Biochemist: The target is a DUF2188 domain-containing protein, or possibly one domain of it: MRKKNQHVTPALGGGWQVKGAGNAKATKVTKTQAEAINIAKSIAKNQKSELFIHNEGGRIRERNSYGNDSYPPKG

The starting binder is an antibody Fv: VH: EVQLVESGGGLVQPGGSLRLSCATSGFTFSSYAMSWVRQPPGKALEWLGFIQSGSDGPTTEYSASVKGRFSISRDNSQSILYLQMNTLRAEDSATYYCARVSTSEGAFDYWGQGTSVTVSS VL: DIVMTQSPSSLAVSAGEKVTMSCKSSQSLLAGDGKDYALAWYQQKPGQSPKLLIYWASDRYSGVPDRFTGSGSGTDFTLTINGVQAEDLAVYYCKQHYGPVTFGGGTKLELK

Structure prediction before any mutation:
């Protein structure tokens, strides 16, 4: 199974979406960004990929890597 | 106070091109994703596409019905949304609306009055 | 694409009556939180552009009278108008944003 970095972005019709990099279709659509982040963290941890969190303006505001560290990351 | 005003509609021959504008005011345009929706006379609403907020290379998405023929762009400095329509067909005849995308409502919270496009030989 | 089917296509009622109209999706609209649905209702009065009524299946948009109620789950959704008024003459559209946006065919409300 190929790793895909996960993006939390504003969704097409509103709300928030979790989307694998290069995917046309969102994995999940959520009402709040916090819910999208939780889903995206789980996917990125399972795939050992990166999580990119975008603000309402569409800009990346946060990047979290799960691919280079032992589980869990040191505090 | 939030206002969206479409313009640029008219009569055009099949195969022709037309550019629609959506002038906006009353909100911080660059912070909102925007959408175009059309409605043929007496018919249902049809979503056309979406452009993300932001200034540099914003992501666009299109419905299958217009992908490759229509292009959405924005000028954040003038607060104007655009729809470039190429290779127009009779079935593109409709009223065209711009709409603001609300992330919190998950919906289109403000719509313009629409501009009419008629594709006829 | 997710197909949205509205019924009935039109109906006529007297002022003060309760109206119920249906919107069905070809797949679940359940959002990732397991509780909210990616569905909205719009009202379009004759000669006007659409206006948002209901979002996330059941939340009323600001300024919408409380006689408008959205409900439903999964694939089956309902807009209810409890005590229809003359200004409610319109076509009502449901819309999903679980995937690429699609609208239903509309339900036209007429007053007797």
């Amino acid at each position: 199974m190929r790793k895909k970095n996960q993006h939390v972005t504003p969704a097409l019709g509103g709300g928030w979406q979790v989307k694998g990099a290069g995917n046309a279709k969102a994995t999940k659509v959520t009402k709040t960004q916090a819910e999208a982040i939780n889903i995206a963290k789980s996917i990125a941890k399972n795939q050992k990929s990166e999580l990119f969190i975008h603000n309402e303006g569409g800009r990346i505001r946060e990047r979290n890597s799960y691919g280079n560290d032992s589980y869990p990351p040191k505090g | 106070e939030v206002q969206l005003v479409e313009s640029g509609g008219g009569l055009v021959q099949p195969g022709g091109s037309l550019r629609l504008s959506c002038a906006t005011s009353g909100f911080t345009f660059s912070s909102y994703a925007m959408s175009w929706v059309r409605q043929p006379p007496g018919k249902a609403l049809e979503w056309l596409g979406f452009i993300q907020s932001g200034s540099d290379g914003p992501t666009t998405e299109y419905s299958a019905s217009v992908k490759g023929r229509f292009s959405i762009s924005r000028d954040n400095s003038q607060s104007i949304l655009y729809l470039q329509m190429n290779t127009l067909r009779a079935e593109d005849s409709a009223t065209y609306y711009c709409a603001r995308v609300s992330t919190s409502e998950g919906a289109f919270d403000y719509w313009g009055q629409g501009t009419s496009v008629t594709v006829s030989s | 694409d997710i197909v949205m089917t509205q019924s009935p296509s039109s109906l006529a009622v007297s002022a003060g009556e309760k109206v119920t109209m249906s919107c069905k999706s070809s797949q679940s609209l359940l959002a990732g939180d397991g509780k909210d649905y990616a569905l909205a209702w719009y009202q379009q009065k004759p000669g006007q552009s659409p206006k948002l009524l209901i979002y996330w299946a059941s939340d009323r948009y600001s300024g919408v009278p409380d006689r408008f109620t959205g409900s439903g789950s999964g694939t089956d959704f309902t807009l209810t108008i409890n005590g229809v008024q003359a200004e409610d003459l319109a076509v009502y559209y449901c819309k999903q944003h679980y995937g690429p946006v699609t609208f239903g065919g509309g339900t036209k409300l007429e007053l007797k």

Where do they meet?

Structural biologist: Every structure and every binding verdict here is computed, with nothing measured. Numbering is sequential along each chain, and antibody residues are marked VH or VL.

Both chains close around the target's Leu12–Gly13 turn and the strands flanking it, making hydrogen bonds to its backbone. VH also reaches the target's Glu56–Gly58 loop, while VL covers Val29 to Lys31 and approaches the helix at Glu35. This design is our initial reference, and any improvement replaces it.

Biochemist: What does VL L30E, in CDR-L1, do?

Structural biologist: It is predicted to improve binding and becomes the reference. VL Leu30 has no consistent contact, and the glutamate only grazes target Lys28. An acid may suit that basic neighbourhood, though no salt bridge appears. Elsewhere, VL Tyr98 gains contact with target Val29, while VH Ser53 loses some of its hold on the Gly57 loop.

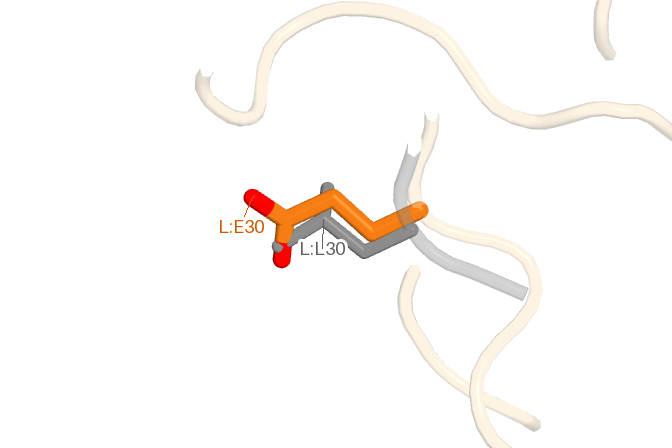
VL L30E, with no target residue near enough to draw; close-ups show old side chains in gray, new ones in orange and target residues in blue. In every panel, a dashed line is a polar contact in that particular model; the text follows the consensus of the predictions, so the two can differ.

Biochemist: How about VH S53N, VH T103Y and VL A31S together?

Structural biologist: The modelled interaction gets weaker, so the reference stays. In it, VH Ser53 bonds to the backbone of target Gly57, VH Thr103 lies against Gly15, Trp16 and Glu56, and VL Ala31 meets Thr30. The mutant cannot be placed reliably. Tyrosine may be too bulky, but any of these mutations could be responsible.

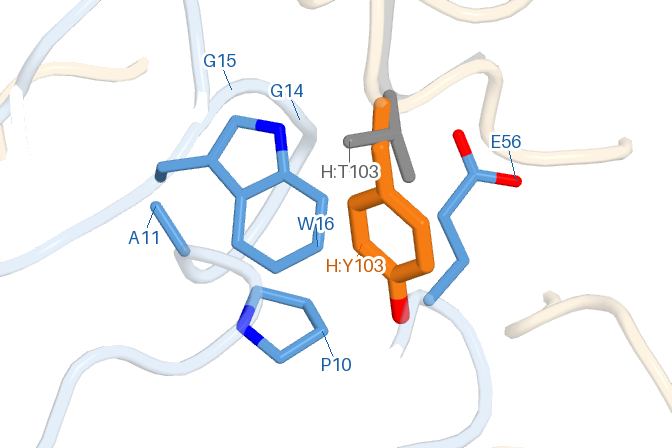
VH T103Y with target Pro10, Ala11, Gly14, Gly15, Trp16 and Glu56.

Biochemist: And VH Q52G in CDR-H2, with VL D36S in CDR-L1 and VL H97Q in CDR-L3?

Structural biologist: That set comes out ahead in the prediction and is carried forward. VH 52 is marginal as either residue. VL Ser36 trades a salt bridge to target Lys31 for a hydrogen bond, and removes a negative charge near Glu35, plausibly easing repulsion. VL Gln97 keeps the histidine's bond to the Gly14 backbone. VH Trp47 and VH Phe108 now touch target Leu12 and Gly13, respectively. The credit belongs to the group.

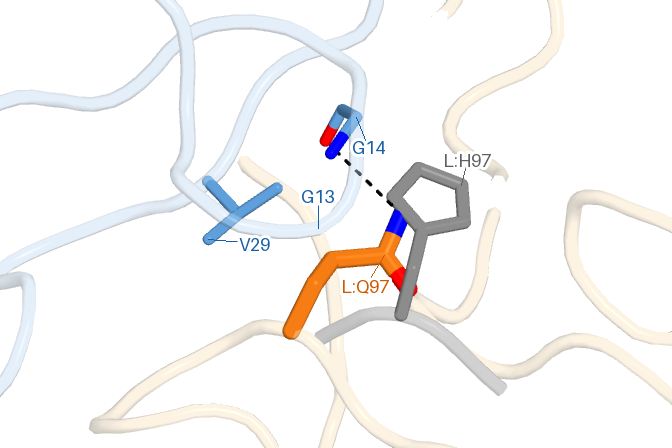
VL H97Q with target Gly13, Gly14 and Val29.

Biochemist: What about VH V101S with VH S102D, in CDR-H3?

Structural biologist: The pair is much less likely to bind, by the model, and is dropped. VH Val101 skims target Ala11 through Gly14, whereas serine brushes only Leu12. VH Ser102 has a main-chain hydrogen bond with Gly15, which the aspartate lacks. Putting a charge beside a turn with no countercharge may be costly, though the mutations aren't separated.

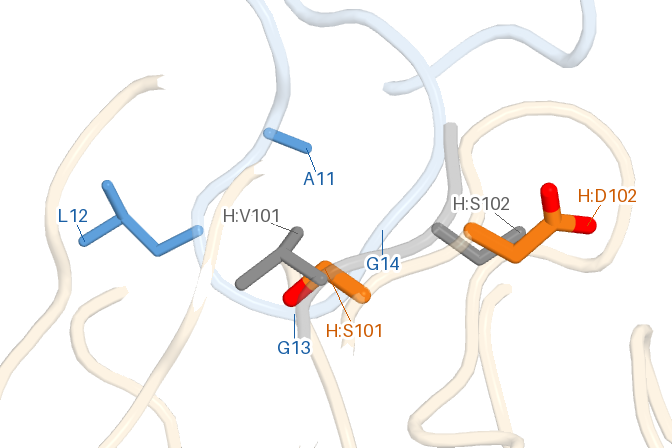
VH V101S and VH S102D with target Ala11, Leu12, Gly13 and Gly14.

Biochemist: What happens with VH S102L alone?

Structural biologist: It is predicted to impair binding severely. Where the reference has that bond to target Gly15, the mutant gives no dependable arrangement to inspect. Leucine might crowd the CDR-H3 loop or alter its shape.

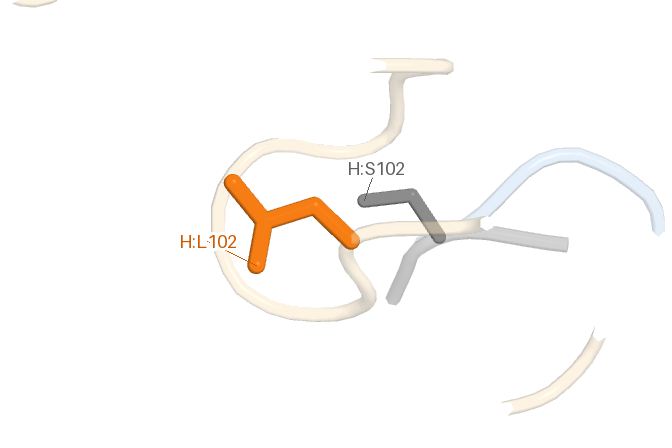
VH S102L, with no target residue close enough to draw.

Biochemist: And the shorter VH S102V?

Structural biologist: It also falls far behind in the prediction, so serine stays. Again the complex is too uncertain to show what becomes of the Gly15 bond. Every replacement so far is larger than serine, which suggests that size matters here, beyond charge.

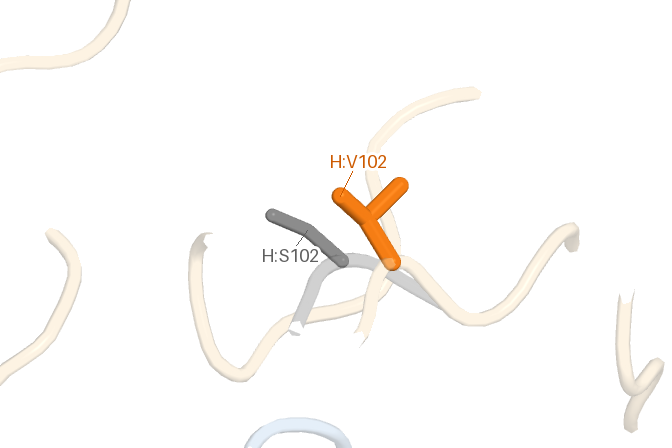
VH S102V, with no target residue in drawing range.

Biochemist: What does VH T103L do, next door?

Structural biologist: The modelled interaction gets stronger, giving a new reference. Threonine's hydrogen bond to target Glu56 goes, but leucine rests against Pro10, Trp16 and Glu56 and keeps the main-chain bond with Gly15. Proline and tryptophan offer nonpolar surface, and covering it probably outweighs the lost polar contact. VH Ser102 loses its own Gly15 bond, so that bond is apparently dispensable.

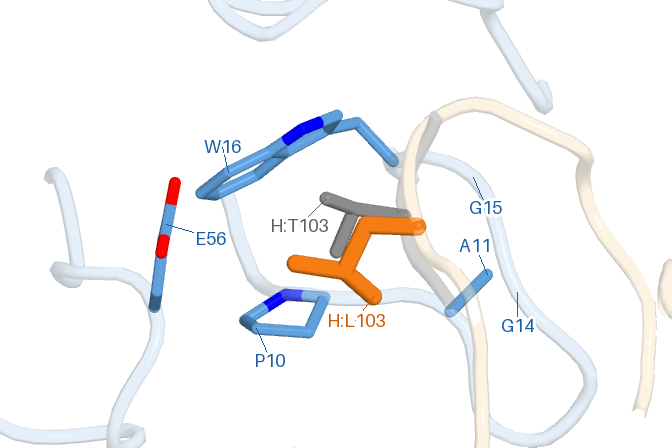
VH T103L with target Pro10, Ala11, Gly14, Gly15, Trp16 and Glu56.

Biochemist: How does VL K95Y, in CDR-L3, fare?

Structural biologist: It is less likely to bind, by the model, and lysine is retained. Both residues hydrogen-bond to the backbone of target Gly13, and tyrosine adds contact with that glycine. The contacts don't explain this loss.

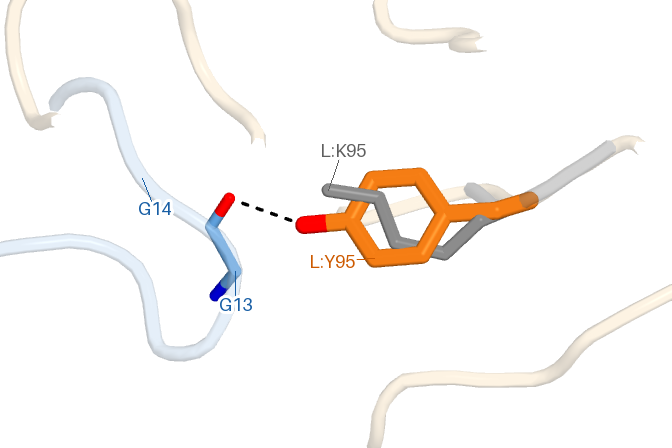
VL K95Y with target Gly13 and Gly14.

Biochemist: And VL G99Y, in the same loop?

Structural biologist: The modelled interaction gets much weaker. VL Gly99 just skirts target Ala24 and Lys25, while tyrosine presses against Leu12 and Ala24. However, VL Tyr98 loses its main-chain bond with Ala26, VL Ala38 leaves Val29, and VL Trp56 leaves Gly15. The ring seems to gain its contacts at the expense of the surrounding fit.

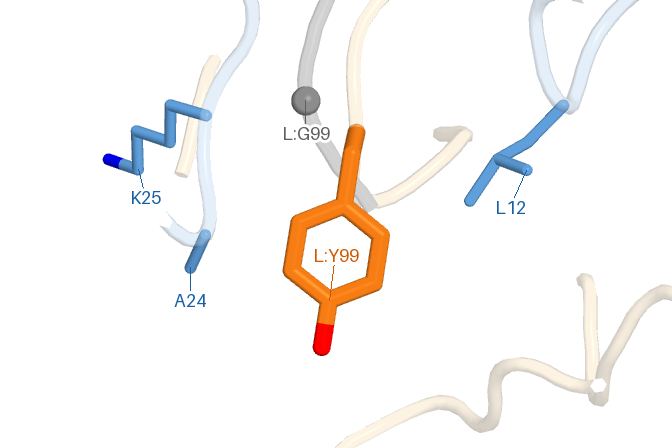
VL G99Y with target Leu12, Ala24 and Lys25.

Biochemist: What about VL G99F, without the hydroxyl?

Structural biologist: That is predicted to impair binding too, though less sharply, and glycine remains. Phenylalanine finds no lasting partner. Some VH contacts form along the turn, but VH Trp47 loses target Leu12, and VH Ala107 its main-chain bond with Gly13. Both rounds suggest that the loop benefits from glycine's small size or backbone freedom.

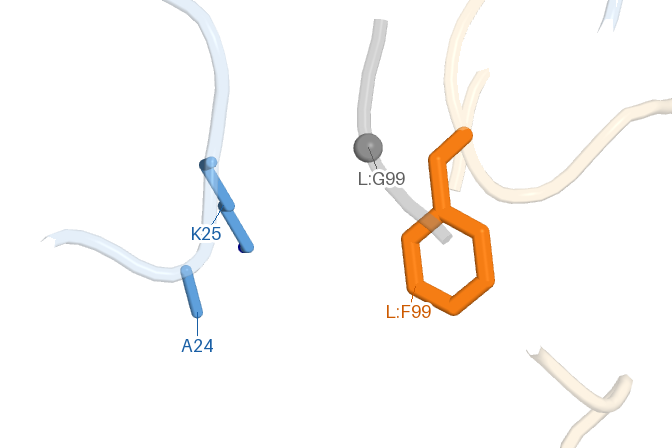
VL G99F with target Ala24 and Lys25.

Biochemist: What comes of VH A33N, in CDR-H1, plus VL P100E, in CDR-L3?

Structural biologist: Together they are more likely to bind, by the model, and become the reference. VH Ala33 has no regular partner, but asparagine's amide reaches the backbone of target Glu56. VH Thr59 takes over the Gly57 hydrogen bond from VH Ser53 and lies against Arg59. VL Glu100 gives up proline's faint touch on Leu12 and Ala24. A better hold on the Glu56 loop is a plausible cause, but neither mutation is isolated.

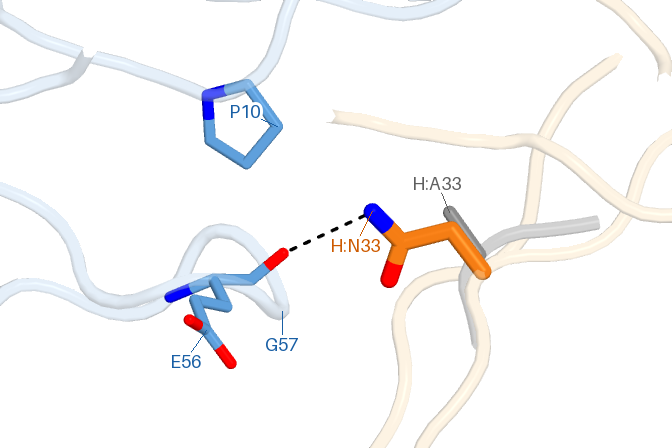
VH A33N with target Pro10, Glu56 and Gly57.

Biochemist: How about VH N33S, VL S36D and VL Q97N?

Structural biologist: They come out far behind in the prediction and are discarded. VH Ser33 loses the bond to target Glu56, perhaps for lack of reach, and VH Thr59 leaves Arg59. VL Asn97 keeps glutamine's contacts. VL Asp36 restores the salt bridge to Lys31, and VL Glu30 forms one with Lys28, yet these don't rescue the combination.

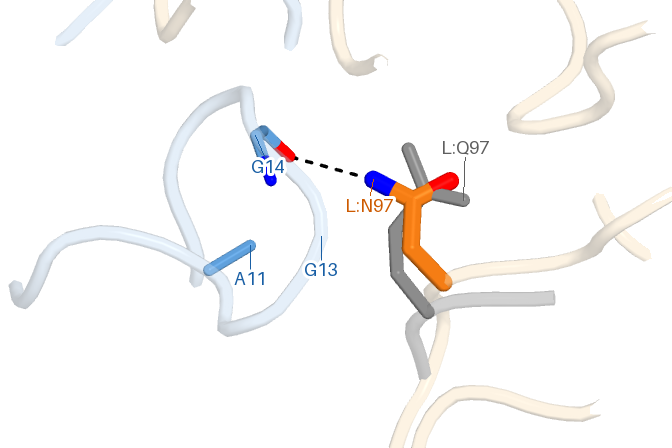
VL Q97N with target Ala11, Gly13 and Gly14.

Biochemist: And VH L103E, VH F108T and VL S36W?

Structural biologist: This set is predicted to impair binding heavily, so the reference holds. No trustworthy complex emerges, leaving only inference. Glutamate would put an acid beside target Glu56, where leucine covers Pro10 and Trp16. Threonine removes the ring that meets Gly13, and tryptophan replaces a small hydrogen-bonding partner of Lys31 with a bulky one.

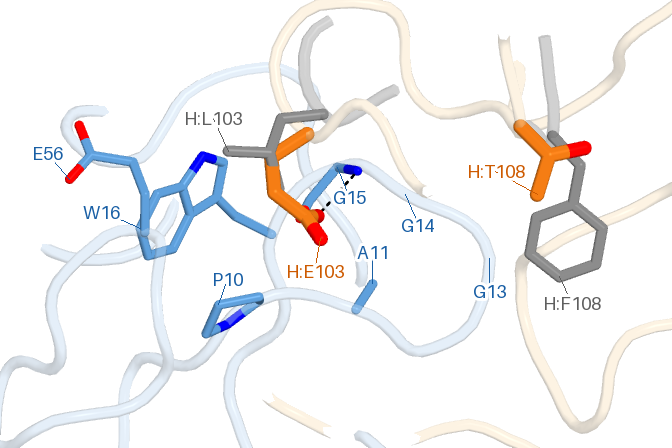
VH L103E and VH F108T with target Pro10, Ala11, Gly13, Gly14, Gly15, Trp16 and Glu56.

Biochemist: What does VL A31I do, in CDR-L1?

Structural biologist: The modelled interaction weakens greatly, and alanine stays. It only brushes target Lys28 and Val29, whereas isoleucine sits against Val29 and Thr30, and the antibody settles differently. VH Asn33 moves from Glu56 to Ala11 and Leu12, VH Thr59 loses its Gly57 bond, and VH Trp47 leaves Leu12. Added bulk on VL appears to lever VH out of position.

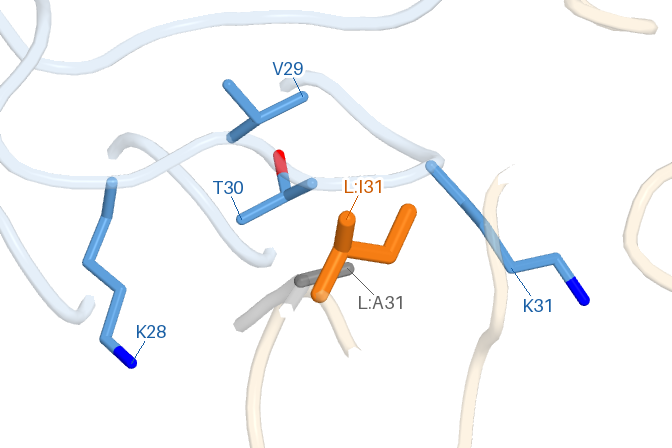
VL A31I with target Lys28, Val29, Thr30 and Lys31.

Biochemist: And VH G54L, in CDR-H2, with VH S102T?

Structural biologist: The pair is far less likely to bind, by the model, and is not kept. VH Leu54 reaches target Arg59, where glycine has no stable contact, and VH 102 touches the turn only lightly as either residue. The binding geometry moves again, with the bonds to Glu56 and Gly57 lost. Either enlargement could be the cause.

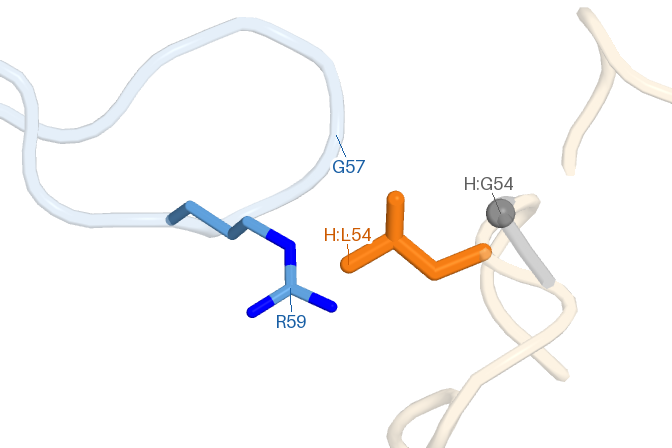
VH G54L with target Gly57 and Arg59, the old binder superimposed on the new pose.

Biochemist: Which design is best overall?

Structural biologist: The reference from round eleven, carrying VH A33N, Q52G and T103L, and VL L30E, D36S, H97Q and P100E. It is predicted to bind far better than the start, and its interface is modelled with confidence.

Its sequence is: VH: EVQLVESGGGLVQPGGSLRLSCATSGFTFSSYNMSWVRQPPGKALEWLGFIGSGSDGPTTEYSASVKGRFSISRDNSQSILYLQMNTLRAEDSATYYCARVSLSEGAFDYWGQGTSVTVSS VL: DIVMTQSPSSLAVSAGEKVTMSCKSSQSLEAGDGKSYALAWYQQKPGQSPKLLIYWASDRYSGVPDRFTGSGSGTDFTLTINGVQAEDLAVYYCKQQYGEVTFGGGTKLELK

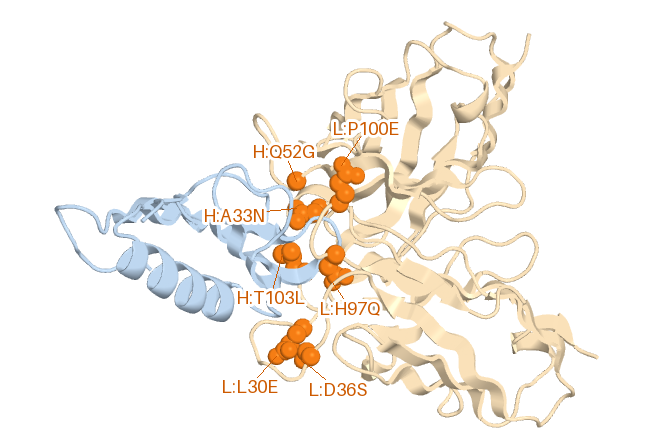
The whole final complex, with the target pale blue, the binder pale orange and side chains that differ from the start as orange spheres.

Biochemist: So what does this target want from a binder?

Structural biologist: The predictions favor a close fit around its glycine-rich turn. VH Trp47, VH Phe50 and VL Val101 give target Leu12 nonpolar company, and VH Phe108 covers Gly13. The turn's backbone takes hydrogen bonds from VL Lys95, VL Gln97 and the main chain of CDR-H3. Beside it, Pro10 and Trp16 suit an aliphatic side chain, leucine at VH 103.

On one flank, the favored design has polar side chains, VH Asn33 and VH Thr59, bonding to the Glu56–Gly57 backbone. On the other, aromatic VL Trp56 and VL Tyr98 cover the Val29 strand, while VL Ser36 and VL Asp59 engage Lys31.

The predictions argue against enlarging VH Ser102, VL Ala31 or VL Gly99, or putting tyrosine at VL 95. More tentatively, they disfavor acids beside target Glu35 or Glu56. Above all, they favor new contacts that leave the hold on the turn and both flanks intact.